# Fitting a nanobody to a cyanobacterial response regulator

How does a binder grip a surface where aromatic rings lie among charged and polar side chains? Covering a ring shields it from water, but covering a polar group takes away hydrogen bonds that may need replacing. A largely helical site poses this problem on the target, a Cyanophyceae response regulator with CheY-like receiver, AAA-type ATPase and DNA-binding domains.

Target sequence, possibly a single domain: MPLILIVDDAQFTRRVICKSLQKQGYITREASNGREAIGLLDEEVPDCILLDLLMPEFDGWDVLTFLKENNYQIPVIVITADIQETSRQHCFELGAKAVINKPPKPDELNNALKKILGCTEENAR

Starting nanobody (VHH): EVQLVESGGGLVQAGGSLRLSCVASGIIDLNGLQAWYRQPPGNERDWVATITKDFTVYADSVKGRFTVSRDNAKNTLYLQMNSLEPEDTATYYCWDHKANIWGQGTLVTVSS

Predicted starting complex, target first:
Amino acid sequence: MPLILIVDDAQFTRRVICKSLQKQGYITREASNGREAIGLLDEEVPDCILLDLLMPEFDGWDVLTFLKENNYQIPVIVITADIQETSRQHCFELGAKAVINKPPKPDELNNALKKILGCTEENAR
Amino acid sequence: EVQLVESGGGLVQAGGSLRLSCVASGIIDLNGLQAWYRQPPGNERDWVATITKDFTVYADSVKGRFTVSRDNAKNTLYLQMNSLEPEDTATYYCWDHKANIWGQGTLVTVSS
Repeated sequence: MPLILIVDDAQFTRRVICKSLQKQGYITREASNGREAIGLLDEEVPDCILLDLLMPEFDGWDVLTFLKENNYQIPVIVITADIQETSRQHCFELGAKAVINKPPKPDELNNALKKILGCTEENAR
Repeated sequence: EVQLVESGGGLVQAGGSLRLSCVASGIIDLNGLQAWYRQPPGNERDWVATITKDFTVYADSVKGRFTVSRDNAKNTLYLQMNSLEPEDTATYYCWDHKANIWGQGTLVTVSS
């Protein structure tokens, strides 16, 4: 079962996302800030990270930058309220695999996860 | 009006060094996420380096040769470029994420 790390400082948002993913058969872990997220990578490497950019202190930009600098190969889906096109493009420069606007639509998030984890590519055309 | 102004470009021989500056004016504080991009002649703008609150990261082509830093007291972002190669020839731009603005650019020409 794929392990998804959800990184968001808003407890309600994390819980909603976690419950939705668990219902779909994913194993979930939570981090409330970027520093906690980085620490959890030492314990168990997730199959995907769902990452909020806007967090206090150690934010999602710091996490993206850390992952890229240290050559982690973990796919990252950014979920953010920052809708500027320049910011979205910069997420991809830092290695994000997808950028989804908050609040994430369940279908959009699920499709992004399936594409990234390879679950639906066998069914494509 | 708020502005970013790059300076420090010029002509340099391969193997040389330059330090670029990006000075922010107005209400822009250089304390969050900023980046350097470059546009080689006739090409699209390429990412060079990013500085965040806690980290820096570089494109593979410049890693180990370029260093981004900033001086918050002077509201200035720097790009130290060492071991320059002809492929580094470009107009260099700084970008501030919060204000979503670019500077006017400074031209760097590296001769072989």

All structures and binding outcomes here are computed predictions, and none comes from an experiment. Numbering runs sequentially along each chain, without an antibody scheme. Each round mutates the working design, meaning the best nanobody so far, whose three binding loops are CDR1, CDR2 and CDR3.

## Round 1

Q: Asn100 in CDR3 rests against target Gln84. What does Asn100Thr do?

A: Predicted affinity is lower, so Asn100 stays. The variant has no reliable placement on the target, leaving its contacts unknown. Shorter, branched threonine may reach Gln84 less easily.

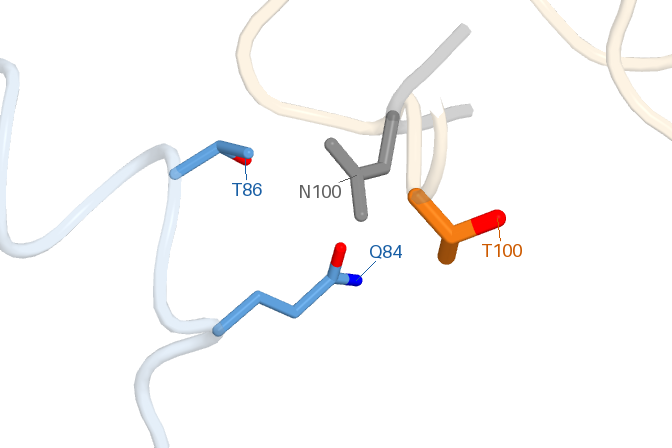
Asn100Thr near target Gln84 and Thr86, with the old side chain gray, the new one orange and target residues blue. These views use one predicted model apiece and draw its polar contacts as dashes; the text follows the consensus of the predictions, so the two can differ.

## Round 2

Q: Gln34 in CDR1 has no consistent contact with the target. Does Gln34Met matter?

A: Computed binding is essentially unchanged, and Gln34 is kept. Methionine makes no lasting contact either, which probably explains the indifference.

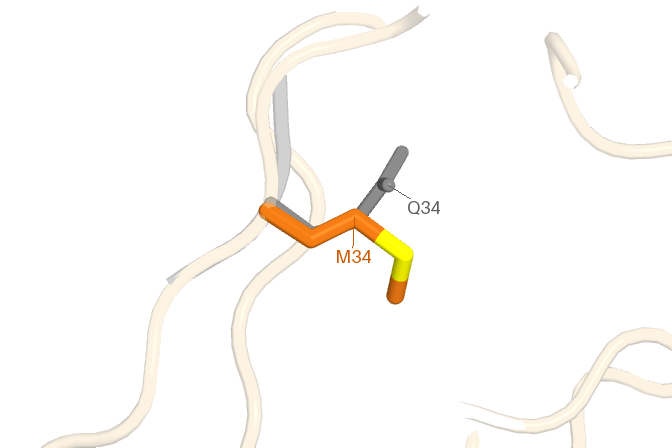
Gln34Met, with no target residue near enough to draw.

## Round 3

Q: Phe55 in CDR2 lies against target Phe58, Asp62, Thr65 and Phe66. How does Phe55Lys fare?

A: It brings a large predicted loss and is dropped. No dependable binding pose emerges. Lysine might seem to suit Asp62, but burying its charge beside the target's aromatic rings is probably costly.

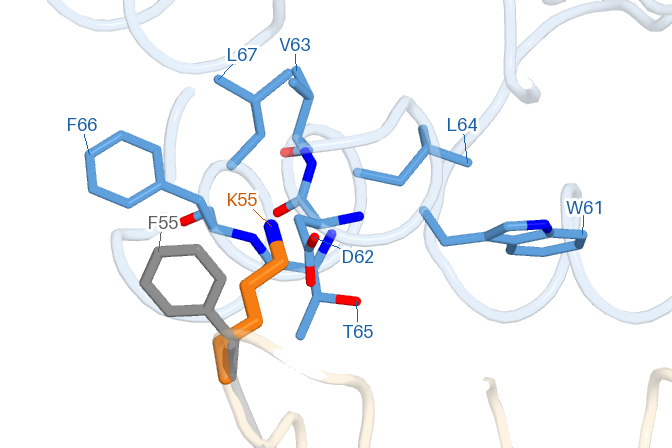
Phe55Lys overlaid on the earlier pose, near target Asp62, Thr65 and Phe66.

## Round 4

Q: Leu33 in CDR1 touches target Trp61 and His90, while the nanobody's Phe55 meets the patch around target Phe58 and Phe66. What follows from Leu33Ile with Phe55Tyr?

A: Computed binding goes down sharply, and neither is kept. The complex is too uncertain to read. Isoleucine's shifted branch or tyrosine's added hydroxyl could spoil a close fit, but their effects cannot be separated.

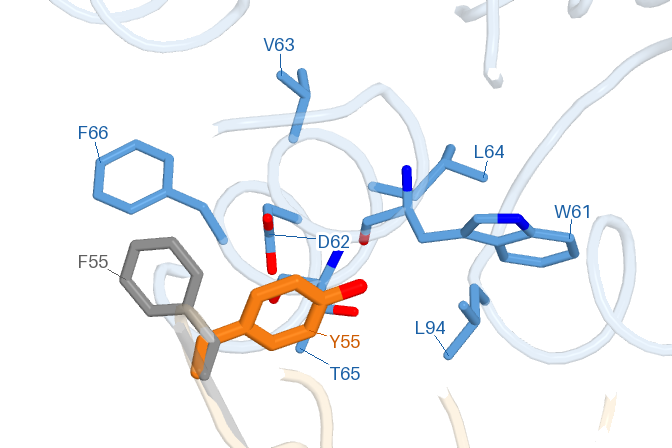
Phe55Tyr overlaid on the earlier pose, near target Asp62, Thr65 and Phe66.

## Round 5

Q: Trp95 in CDR3 sits against target Thr86 and His90. What is the effect of Trp95Arg?

A: The variant is expected to be a much weaker binder, so Trp95 remains. Arginine's contacts cannot be assigned, but a flexible, charged chain may substitute poorly for a broad ring against His90.

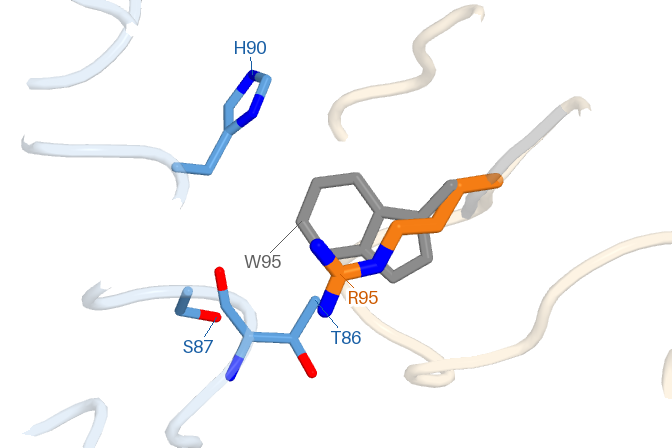
Trp95Arg overlaid on the earlier pose, beside target Thr86, Ser87 and His90.

## Round 6

Q: Leu33Lys replaces the CDR1 leucine that touches target Trp61 and His90. Which way does the prediction move?

A: Predicted affinity is far lower, and leucine is retained. The variant's position is uncertain. A plausible cause is the cost of stripping water from lysine's charge beside those rings.

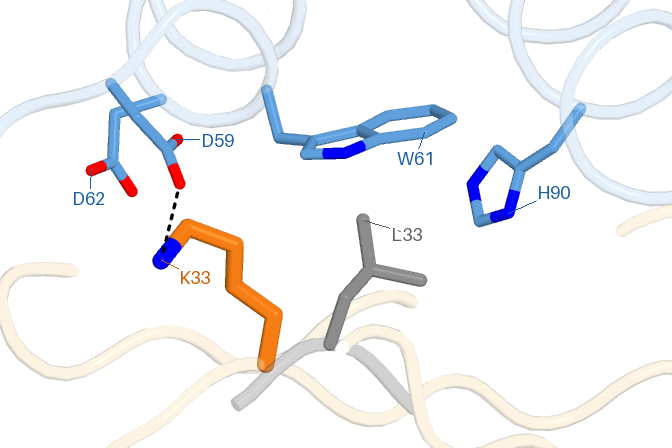
Leu33Lys with target Asp59, Trp61, Asp62 and His90.

## Round 7

Q: Thr50 in CDR2 hydrogen-bonds to target His90 and touches target Leu94. Trp95 in CDR3 meets target Thr86 and His90. What do Thr50Lys and Trp95Tyr do together?

A: The predicted effect is strongly negative, and the pair is discarded. No trustworthy arrangement is found. Lysine may disrupt the hydrogen bond and tyrosine may cover less surface, though neither is tested alone.

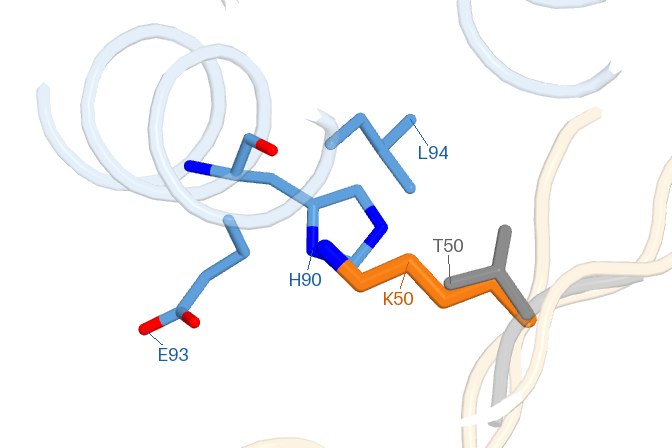
Thr50Lys overlaid on the earlier pose, near target His90, Glu93 and Leu94.

## Round 8

Q: Asp54 in CDR2 sits near the like charge of target Asp62. What if Asp54Trp accompanies Trp95Tyr, which changes the ring facing target Thr86 and His90?

A: There is a predicted loss, so the working design stands. The new contacts are unresolved. Any relief of charge repulsion may be outweighed by added bulk at position 54 or the smaller ring at 95.

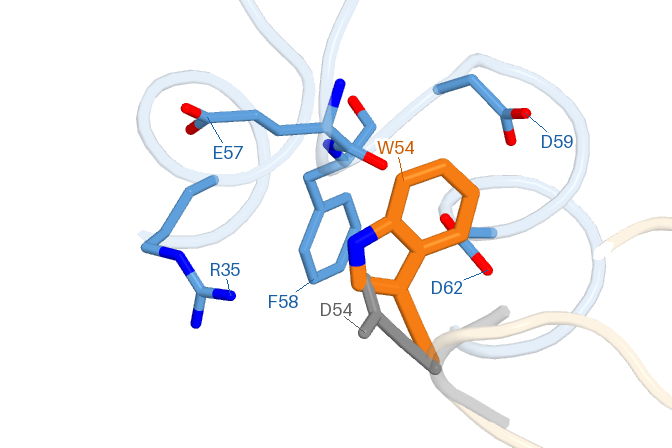
Asp54Trp overlaid on the earlier pose, near target Arg35, Phe58 and Asp62.

## Round 9

Q: His97 in CDR3 leans on target Trp61 and hydrogen-bonds to target Asp82 and Ser87. How does His97Gln compare?

A: Computed binding goes down, and the mutation is set aside. The variant cannot be placed with confidence. Glutamine can form hydrogen bonds, but it may offer Trp61 a poorer packing surface.

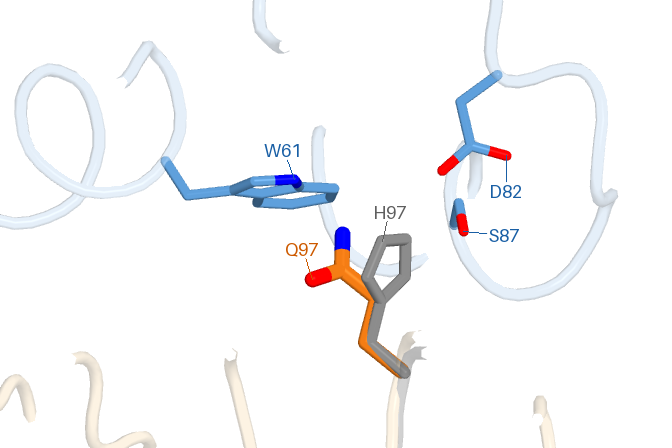
His97Gln overlaid on the earlier pose, with target Trp61, Asp82 and Ser87.

## Round 10

Q: Leu33 in CDR1 contacts target Trp61 and His90, and Thr50 in CDR2 contacts target His90 and Leu94. What comes of Leu33Trp plus Thr50Val?

A: A much weaker binder is expected, and both are dropped. Without a credible pose, the cause stays open. Tryptophan may crowd the site, while valine lacks the hydroxyl that threonine can offer His90.

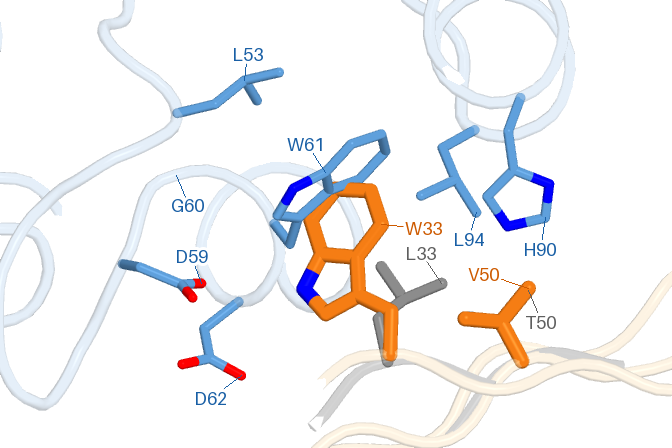
Leu33Trp and Thr50Val overlaid on the earlier pose, near target Trp61, His90 and Leu94.

## Round 11

Q: In CDR2, Thr52 hydrogen-bonds to target Asp62 and touches target Thr65, while Asp54 lies near that same target aspartate. What happens with Thr52Tyr and Asp54Ser?

A: Predicted affinity is lower, so neither carries forward. The binding geometry is unclear. Serine removes a repelling charge, but tyrosine may be too large here, and the pairing hides each one's share.

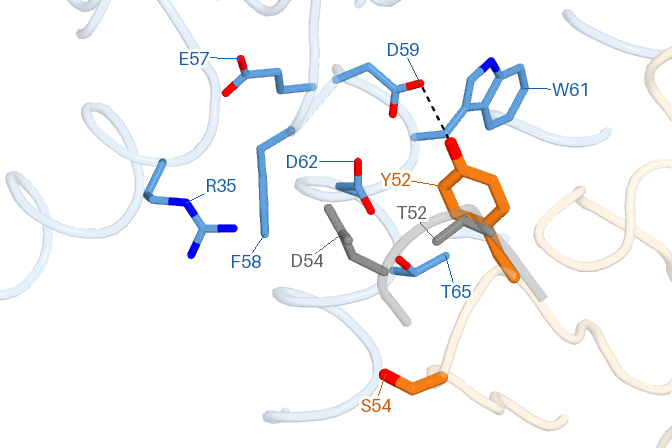
Thr52Tyr and Asp54Ser near target Trp61, Asp62 and Thr65.

## Round 12

Q: Val57 in CDR2 nestles against target Thr65, Lys68 and Glu69. What does one more carbon, in Val57Leu, do?

A: The predicted loss is large, and valine stays. Leucine's contacts are undetermined, but the space against this helix may admit only a compact side chain.

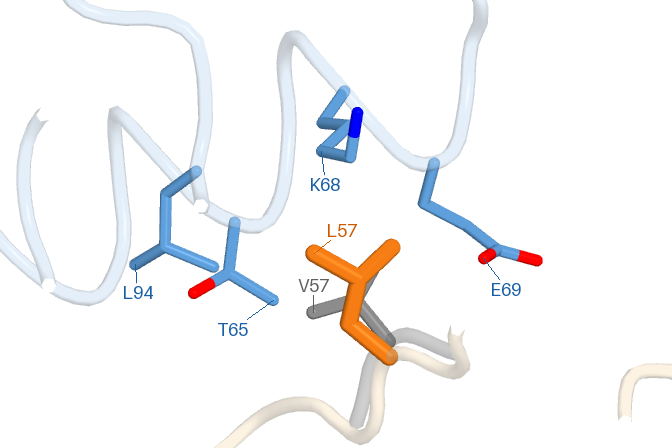
Val57Leu with target Thr65, Lys68, Glu69 and Leu94.

## Round 13

Q: Thr52 in CDR2 hydrogen-bonds to target Asp62 and touches target Thr65, while its neighbor Lys53 only grazes target Glu57 and Asp62. How do Thr52Val and Lys53Arg fare?

A: Computed binding goes up, and both enter the working design. Val52 lies against target Trp61, Asp62 and Thr65. Arg53 forms a salt bridge with target Asp62, hydrogen-bonds to the backbone of target Glu57 and rests on target Phe58, although it also nears the like charge of target Arg35. The nanobody's Thr56 gains a backbone hydrogen bond to target Glu69.

Arginine may take over as Asp62's polar partner, leaving valine to supply nonpolar packing. Neither mutation can be credited alone.

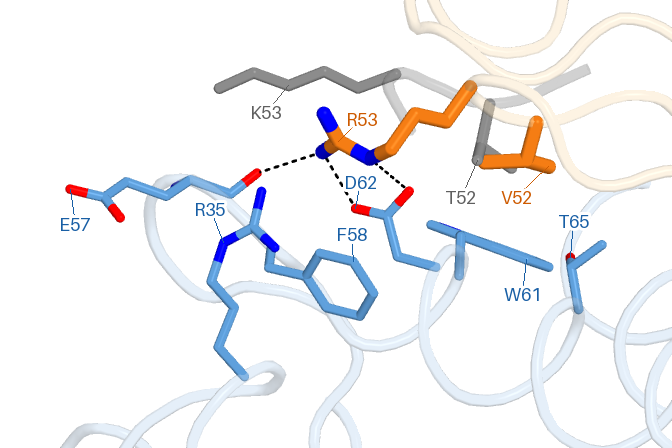
Thr52Val and Lys53Arg with target Arg35, Glu57, Phe58, Trp61, Asp62 and Thr65.

## Round 14

Q: His97 in CDR3 now touches target Trp61 and hydrogen-bonds to target Ser87. What does His97Leu do?

A: The predicted effect is positive, and Leu97 is adopted. It presses against both target residues without the hydrogen bond. Elsewhere in the nanobody, Arg53 gains packing against target Asp62, Val52 loses it, and Thr50 stops packing against target His90. Since polar glutamine gives a predicted loss here, nonpolar contact with Trp61 probably matters more than hydrogen bonding.

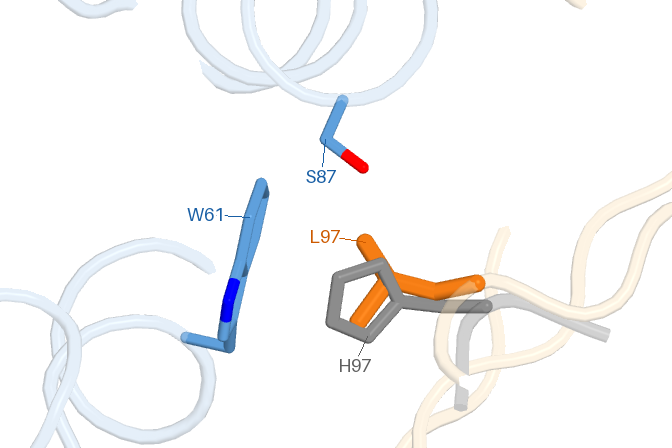
His97Leu beside target Trp61 and Ser87.

## Round 15

Q: Val57 in CDR2 still meets target Thr65, Lys68 and Glu69. What is the result of Val57Tyr?

A: Predicted affinity is much lower, so the working design keeps valine. No convincing complex emerges. Together with the leucine result, this suggests little room for a larger side chain.

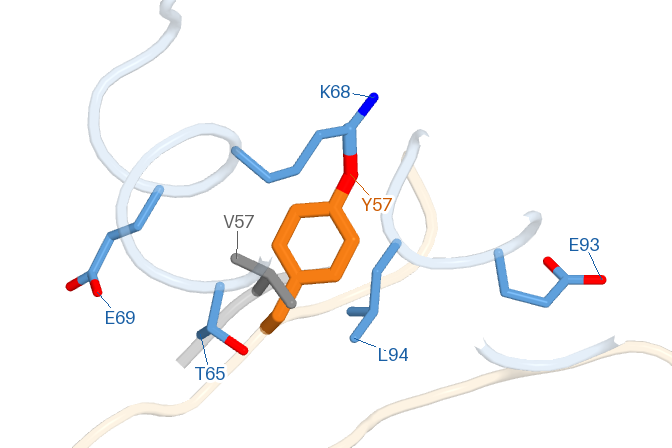
Val57Tyr near target Thr65, Lys68, Glu69 and Glu93.

## Round 16

Q: Phe55 in CDR2 now contacts target Phe58, Asp62, Thr65, Phe66 and Glu69. How does Phe55Met compare?

A: This variant is expected to be a stronger binder and becomes the working design. Methionine touches the same residues, so the contacts alone do not explain the gain. Its flexible chain may settle more comfortably than a rigid ring, without bringing lysine's charge.

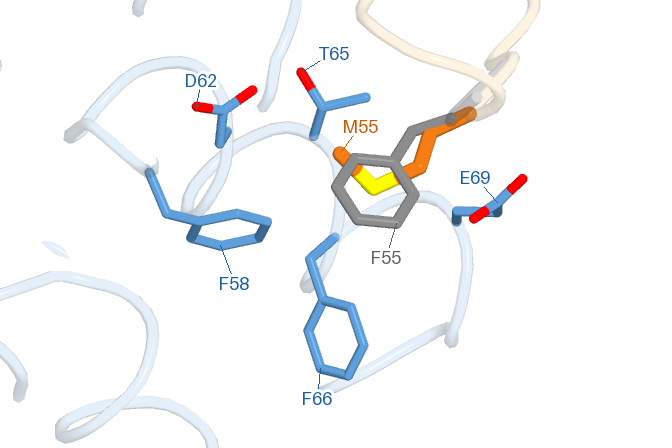
Phe55Met among target Phe58, Asp62, Thr65, Phe66 and Glu69.

## What this target wants

The best design carries Thr52Val, Lys53Arg, Phe55Met and His97Leu, and its predicted affinity is far higher than that of the starting nanobody.

Final sequence: EVQLVESGGGLVQAGGSLRLSCVASGIIDLNGLQAWYRQPPGNERDWVATIVRDMTVYADSVKGRFTVSRDNAKNTLYLQMNSLEPEDTATYYCWDLKANIWGQGTLVTVSS

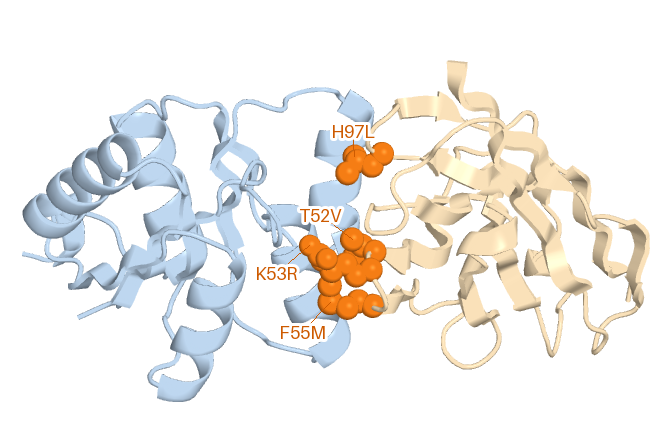
The whole final complex, with the target pale blue, the nanobody pale orange and side chains that differ from the start as orange spheres.

The predictions favor medium-sized nonpolar side chains against the target's aromatic residues: Leu33 and Leu97 at target Trp61, and Met55 at target Phe58 and Phe66. Beside them, they favor compact Val52 paired with Arg53, whose charge complements target Asp62, and small Val57 against the helix bearing target Thr65, Lys68 and Glu69.

Target His90 is the other modelled hub. The nanobody's Thr50 and framework Tyr37 hydrogen-bond to it, while its Leu33, Trp95 and framework Trp47 pack around it. Those framework residues are never varied, and Thr50 changes only in pairs, so their individual importance is inferred. Nearby, the predictions prefer asparagine to threonine at nanobody position 100, where it finally hydrogen-bonds to target Gln84 and Thr86.

The predictions argue against positive charges at nanobody positions 33, 55 and 95, glutamine at 97, and extra bulk at 57. Even conservative changes deserve caution, since Val57Leu and the pairing of Leu33Ile with Phe55Tyr both bring large predicted losses.